Researcher: This site on a PAS domain-containing protein from Paenibacillus mixes greasy side chains with charged ones, so a minibinder must cover the former without stranding the latter.

The target: MNKRLDQVFCGYMSLSSDHLIAAADERLLELLGYNQHGLYGCHFESILTRASRIFYQMYFIPRIRLNTNIEALQLAVKSGNGEAVSFLINARIREREGAAVYELVMLPLHQQIEYEEQIQRLNLEAKRLQTELDRLKESEEHSAAGQQKLTRQIELQEQKRELMESHADNFKAGISLLTDSQPIE

The starting binder: SYDFDLNGEDPEAQKRLLKVRAKDFAELARKTSRDGVLRYMEEYAEKQDDNDKKIVKYLMENFIELTQ

Co-folded model of the target and the binder:
Amino acid sequence: MNKRLDQVFCGYMSLSSDHLIAAADERLLELLGYNQHGLYGCHFESILTRASRIFYQMYFIPRIRLNTNIEALQLAVKSGNGEAVSFLINARIREREGAAVYELVMLPLHQQIEYEEQIQRLNLEAKRLQTELDRLKESEEHSAAGQQKLTRQIELQEQKRELMESHADNFKAGISLLTDSQPIE
Amino acid sequence: SYDFDLNGEDPEAQKRLLKVRAKDFAELARKTSRDGVLRYMEEYAEKQDDNDKKIVKYLMENFIELTQ
């Protein structure tokens, strides 16, 4: 059972048209060390590091309105204990109930590294298993060929024995025809 | 030199982030205009408190260096 695959995480957060946190999934809140009533209605930039807040205001806001989405943006979010947690973020603007909504899918960067390492380990194990399967297939083929060779050899021995018995019967018949006039030495 | 407060948020990492982000603005300038992006950054800086103004000026100087 592989429980680590069940723990694949991309966090979801939505922002109002005024950039207020409108929703965040529970696992994202737990990762960041917040509860929902602590963040609901807060400006998203209030939980960014200072450098990320400036970049968010100068780059993200104007570009999301022009391009409708941003892919692979890195921002650092302050956790509830004050530590910076870097995320890779895909964002898009959507319309819901007549108002603009910003939808963010957030992947922790340390989580990305862990996923890539696990994928590499799984790929190596799959290659190892394929090599072992190929080896077992080759061994099975050789065993079948060996049995076929032995069966053929047994059949040949039986054919030789039958031929010798036939020769012996013919010899006995020939001896019977010649018993009156041919000494045997 | 730039004297601004990053709230102790790993200042060297945050300065590296700002340098990387200047590259994003340099790319935008290639698609639009260098002077347009620079004016935008100046207008944004004018609206900020003294500390954040310094942070934006750091970003702007890295942008200028990249787009010379």
């Amino acid at each position: 059972m592989n429980k680590r695959l069940d723990q694949v995480f991309c966090g979801y957060m939505s922002l109002s048209s005024d950039h207020l946190i409108a929703a965040a999934d529970e696992r994202l809140l737990e990762l960041l060390g917040y509860n929902q009533h602590g963040l609901y209605g807060c400006h998203f930039e209030s939980i960014l590091t200072r450098a990320s807040r400036i970049f968010y205001q100068m780059y993200f806001i104007p570009r999301i309105r022009l391009n409708t989405n941003i892919e692979a943006l890195q921002l650092a979010v302050k956790s509830g204990n004050g530590e910076a947690v870097s995320f890779l973020i895909n964002a898009r603007i959507r319309e819901r109930e007549g108002a603009a909504v910003y939808e963010l899918v957030m992947l922790p960067l340390h989580q990305q590294i862990e996923y890539e390492e696990q994928i590499q380990r799984l790929n190596l194990e799959a290659k190892r298993l394929q090599t072992e399967l190929d080896r077992l297939k080759e061994s099975e083929e050789h065993s079948a060929a060996g049995q076929q060779k032995l069966t053929r050899q047994i059949e040949l021995q039986e054919q030789k024995r039958e031929l010798m018995e036939s020769h012996a019967d013919n010899f006995k018949a020939g001896i019977s025809l010649l018993t009156d006039s041919q000494p045997i030495e | 030199s730039y004297d601004f407060d990053l709230n102790g948020e790993d200042p060297e990492a945050q300065k590296r982030l700002l340098k990387v982000r200047a590259k994003d603005f340099a790319e935008l300038a290639r698609k639009t205009s260098r002077d347009g992006v620079l004016r935008y950054m100046e207008e944004y800086a004018e609206k900020q408190d003294d500390n954040d103004k310094k942070i934006v000026k750091y970003l702007m100087e890295n942008f200028i260096e990249l787009t010379q």

Modeller: All structures and binding changes here are computed, not measured, and reflect a model's judgment of each interface. The binder's three helices cover the target's helical stretch from R50 to R63.

Researcher: What do the binder swaps L6->N, in the opening loop, and Q14->M, in helix 1, do?

Modeller: They are computed to be neutral and are dropped. Position 6 loses a glancing contact with target A51. M14 still rests on A51 but gives up glutamine's hydrogen bond to target T49, suggesting that bond is dispensable.

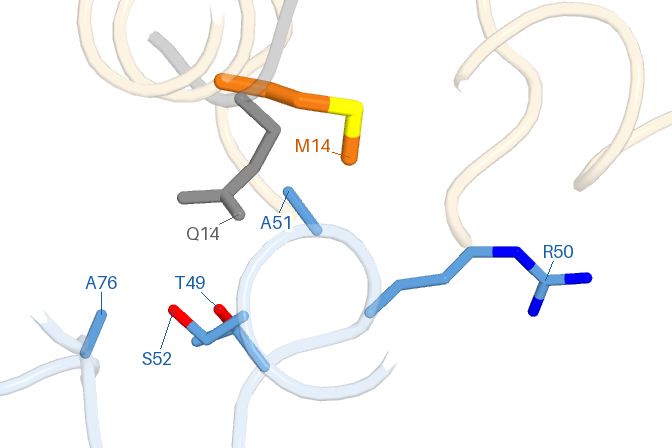
Q14->M near target T49 and A51, with the old side chain gray, the new one orange and target residues blue. Dashes in these pictures mark polar contacts in a single prediction; the description keeps to bonds found in a majority of the models.

Researcher: And L6->V with Y44->F, in helix 2?

Modeller: That is computed to be favorable and becomes the best design so far. V6 only grazes target R50. F44 still lies against target Q57 and M58, losing the I54 contact and the hydrogen bond to Q57. A nonpolar ring may suit this patch, though neither swap is isolated.

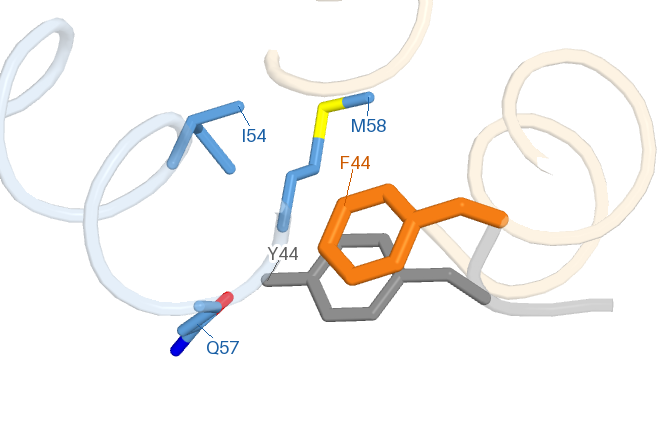
Y44->F beside target I54, Q57 and M58.

Researcher: How about N7->D in the loop and L28->E in helix 1?

Modeller: The prediction is favorable, and both carry forward. Faint contacts become salt bridges, D7 with target R50 and E28 with target R63. Pairing acids with the arginines at either end of the site plausibly explains the gain.

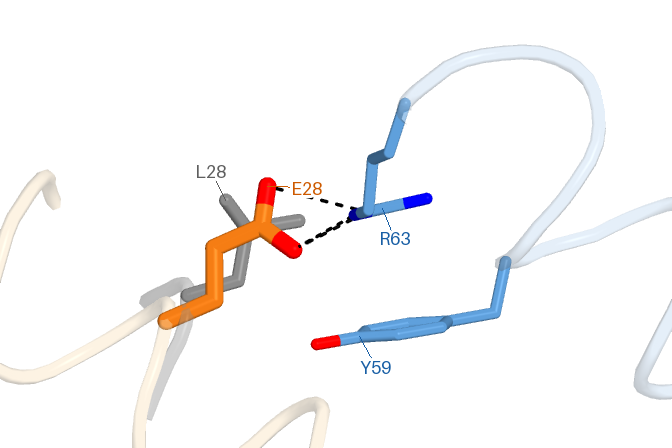
L28->E beside target Y59 and R63.

Researcher: What about F44->L with N51->F, in helix 3?

Modeller: The pair is computed to be strongly unfavorable, with no reliable placement of the binder, and is discarded. Leucine may cover target Q57 and M58 less well than a ring, or the bulky F51 may fit poorly where asparagine skimmed target R50.

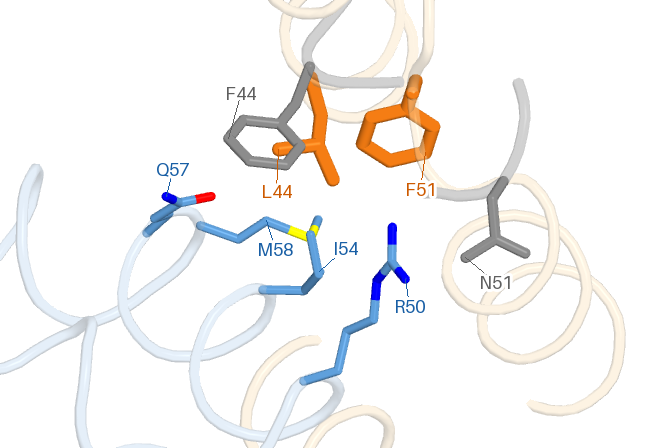
F44->L and N51->F overlaid on the earlier pose, near target R50, I54, Q57 and M58.

Researcher: Take Q14->I, R21->F, M41->Q and I55->F, spanning all three helices.

Modeller: This variant comes out highly unfavorable, its docking uncertain, and is dropped. In the best design so far, Q14 meets target A51, R21 meets F55 and Q74, M41 meets M58, and I55 meets R50 and I54. With all four disturbed, no single swap can be blamed.

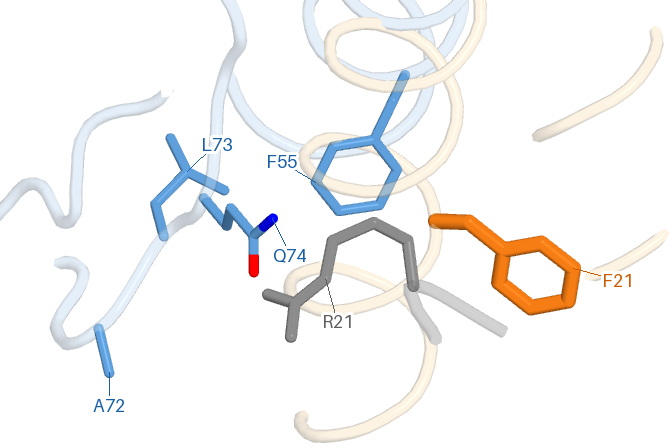
R21->F overlaid on the earlier pose, near target F55 and Q74.

Researcher: What follows from D5->N, in the loop, with F44->W?

Modeller: An unfavorable prediction, so neither stays. W44 touches the same target residues as phenylalanine, Q57 and M58. N5 drifts from target R50, and binder D7 loses its salt bridge there, which may matter more than ring size.

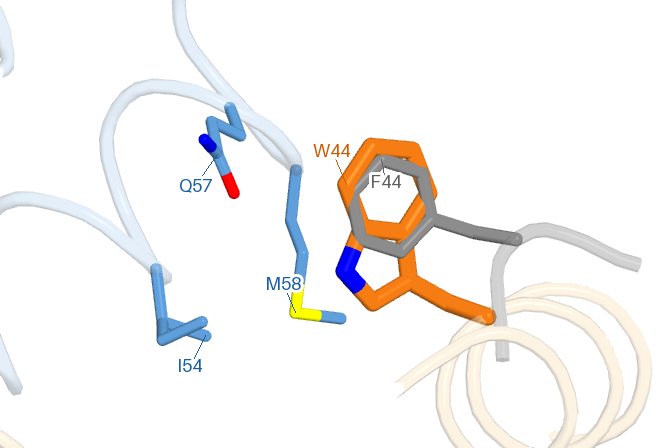
F44->W beside target I54, Q57 and M58.

Researcher: And L18->F, E28->D, M41->S and F44->L together?

Modeller: They are computed to be very unfavorable, leaving no dependable complex, and are rejected. L18 had rested on target A51. The shorter D28 may struggle to reach target R63, while S41 and L44 offer less surface to target M58. Any of these could contribute.

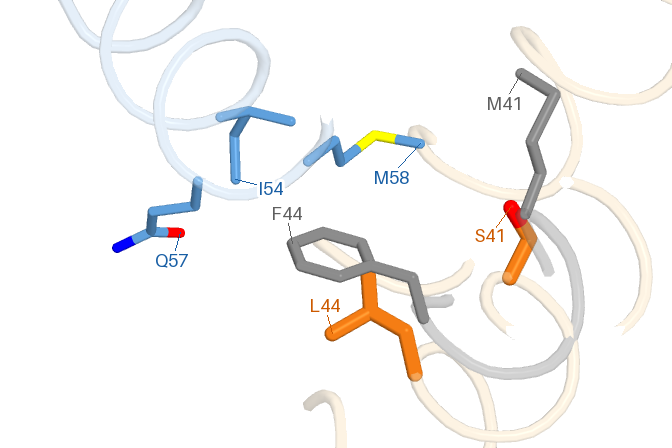
F44->L and M41->S overlaid on the earlier pose, near target I54, Q57 and M58.

Researcher: How does F25->L, in helix 1, fare with M41->H?

Modeller: The computed effect is sharply unfavorable, with no settled binding mode, so both go. F25 had spanned target F55, M58 and Y59, and M41 also touched M58. A smaller side chain and a more polar one probably weaken this nonpolar cluster.

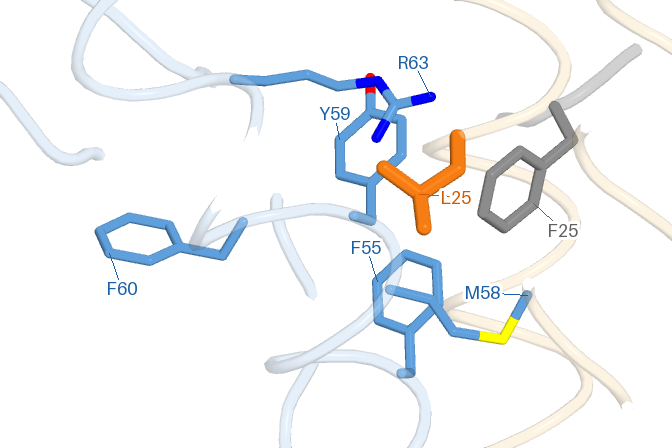
F25->L overlaid on the earlier pose, near target F55, M58 and Y59.

Researcher: What about E9->V, in the loop, with F25->M?

Modeller: That is computed to be unfavorable and is not kept. V9 touches target K78 and A84 but cannot form glutamate's salt bridge to K78. M25 keeps phenylalanine's three partners, yet binder D24 slips off target F55 and V56 off M58. Lost charge pairing or altered packing could be responsible.

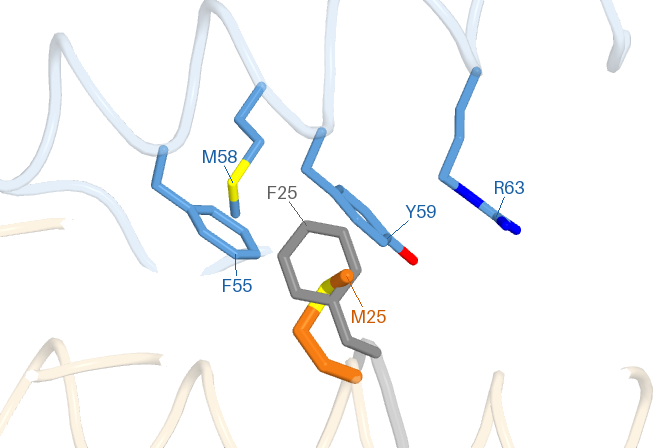
F25->M beside target F55, M58 and Y59.

Researcher: And D5->R with F44->Y?

Modeller: The prediction is strongly unfavorable, and both are dropped. Y44 regains target I54 but not its original hydrogen bond to Q57. R5 makes no lasting contact where aspartate grazed target R50, and binder K31 now sits near target R63. Repulsion between positive charges is possible, but the contacts don't clearly explain so large a loss.

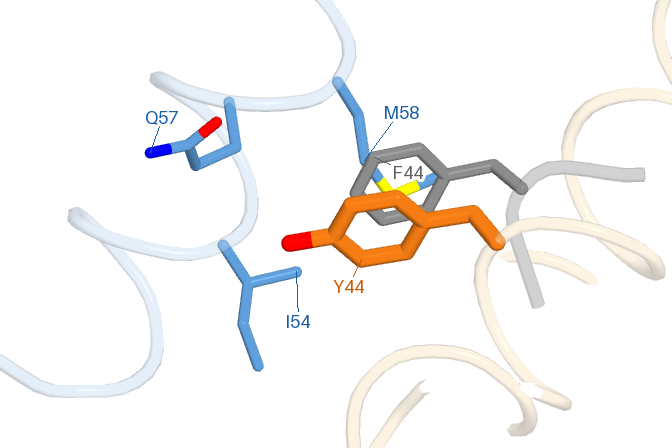
F44->Y beside target I54, Q57 and M58.

Researcher: What happens with E28->F and Y40->A, in helix 2?

Modeller: They are computed to be severely unfavorable, with no trustworthy pose, and are discarded. Phenylalanine cannot keep the salt bridge to target R63. Alanine removes both the ring lying on target M58 and the hydroxyl bonding to its backbone. Either loss might suffice.

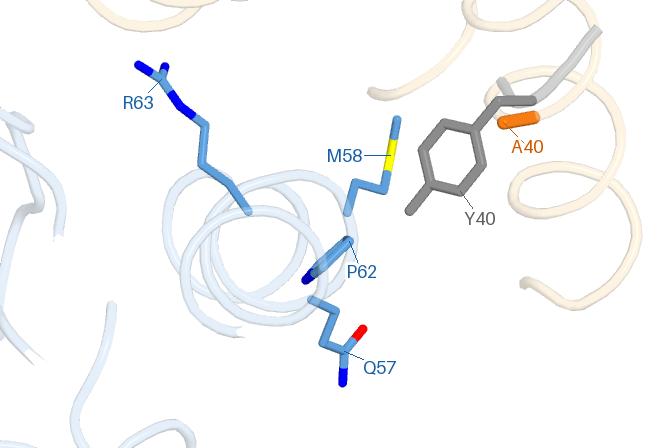
Y40->A overlaid on the earlier pose, near target Q57, M58 and P62.

Researcher: How about V20->A and R21->Y, neighbors in helix 1?

Modeller: This variant is computed to be favorable and becomes the best design so far. Position 20 has no persistent target contact either way. Y21 keeps arginine's packing on target F55 and Q74, adding hydrogen bonds to S52 and the Q74 backbone. A ring with a polar tip seems suited to this junction of helix and strand.

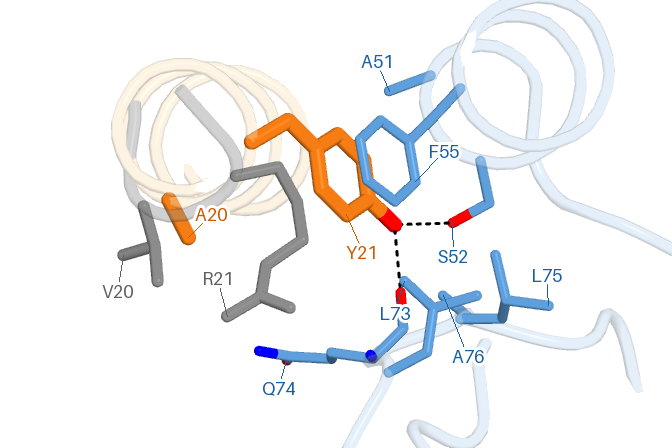
R21->Y and V20->A near target S52, F55 and Q74.

Researcher: And D50->P with N51->D, in helix 3?

Modeller: The computed effect is negligible, so neither is adopted. Binder position 50 stays off the interface, and D51, despite its charge, merely brushes target R50 as asparagine did.

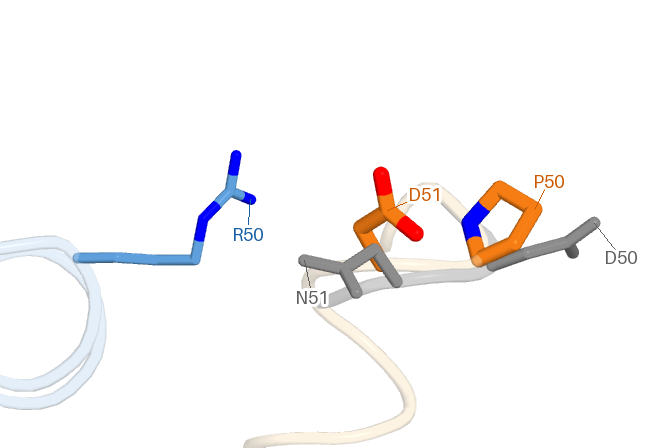
N51->D and D50->P near target R50.

Researcher: What do Q14->E and Y21->Q do?

Modeller: They come out about neutral and are left behind. E14 keeps the hydrogen bond to target T49 but loses A51. Q21 loses target S52 while retaining F55 and the bond to the Q74 backbone, so those may be the contacts that count.

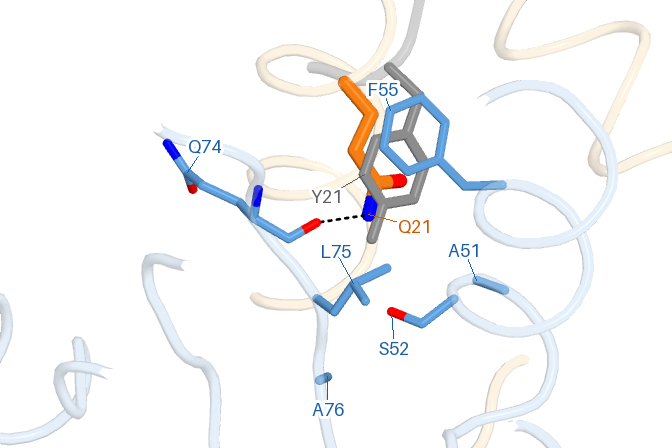
Y21->Q beside target S52, F55 and Q74.

Researcher: Consider D5->A, V6->L and E9->D in the loop, plus D24->R in helix 1.

Modeller: The set is computed to be favorable, and all four carry forward. A5 and L6 remain peripheral. D9 trades target T49 and R50 for a hydrogen bond to the A84 backbone, despite approaching the like-charged E83. R24 keeps aspartate's packing on target F55 and Y59 and adds hydrogen bonds to Y59 and the E71 and A72 backbone. Arginine's reach and multiple donors are a likely, though not isolated, explanation.

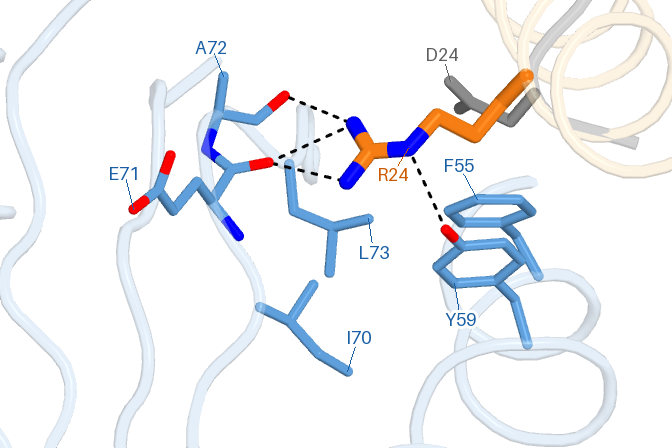
D24->R beside target F55, Y59, E71 and A72.

Researcher: What about D52->M and L59->H, in helix 3?

Modeller: The prediction is heavily unfavorable, with the binder's position unresolved, and both are rejected. D52 had paired with target R50 and R53, which neutral methionine cannot do. Histidine brings polarity where leucine covered target M58. Both changes could hurt.

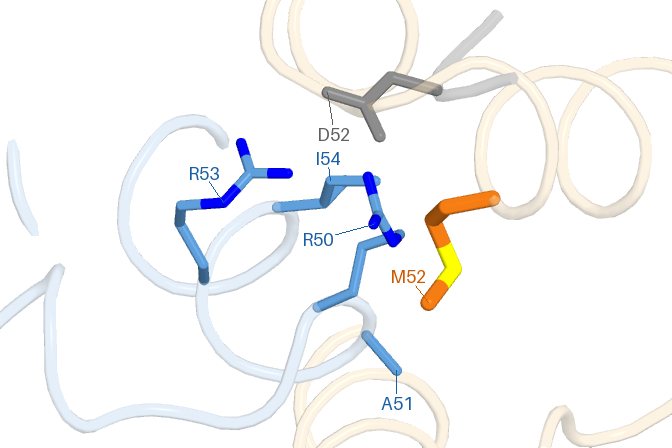
D52->M overlaid on the earlier pose, near target R50, R53 and I54.

Researcher: And A20->L, Y21->E, D52->L and I55->V?

Modeller: These are computed to be strongly unfavorable, giving no credible complex, and are dropped. Position 20 had no steady contact, but E21 removes the ring from target F55, L52 forfeits the salt bridges to R50 and R53, and V55 offers less bulk to I54. Their shares cannot be separated.

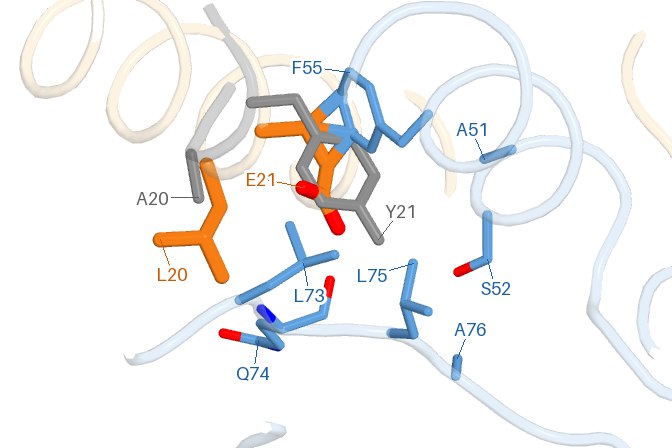
Y21->E and A20->L overlaid on the earlier pose, near target S52, F55 and Q74.

Researcher: Which design is best overall?

Modeller: The variant that introduced D24->R, whose confidently modelled interface is predicted to be far more favorable than the start's: SYDFALDGDDPEAQKRLLKAYAKRFAEEARKTSRDGVLRYMEEFAEKQDDNDKKIVKYLMENFIELTQ

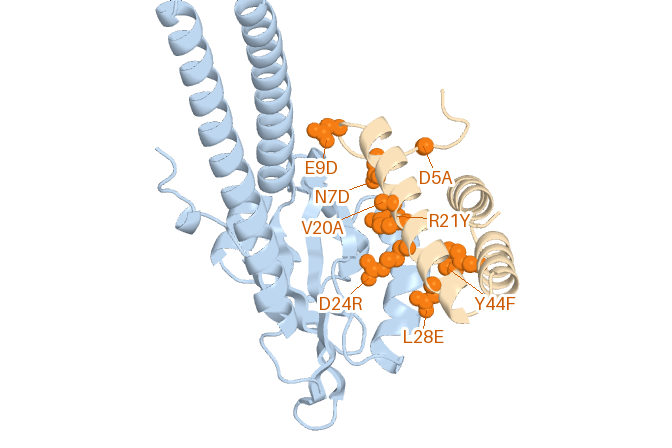
The final complex, with the target pale blue, the binder pale orange and side chains changed from the start as orange spheres.

Researcher: So what does this target want?

Modeller: The predictions favor a nonpolar center, with binder F25 across target F55, M58 and Y59, Y40, M41, F44, V56 and L59 around M58, and I55 on I54. They favor acids at the edges: binder D52 facing target R50 and R53, E28 facing R63, and D7 beside R50, now salt-bridged to K78. Toward the target's strand they favor side chains that both pack and donate hydrogen bonds, tyrosine or perhaps glutamine at binder position 21 and arginine at 24. They argue against shrinking or adding polarity to the residues around M58, or removing the acids at 28 and 52, although every such lesson comes from combined swaps.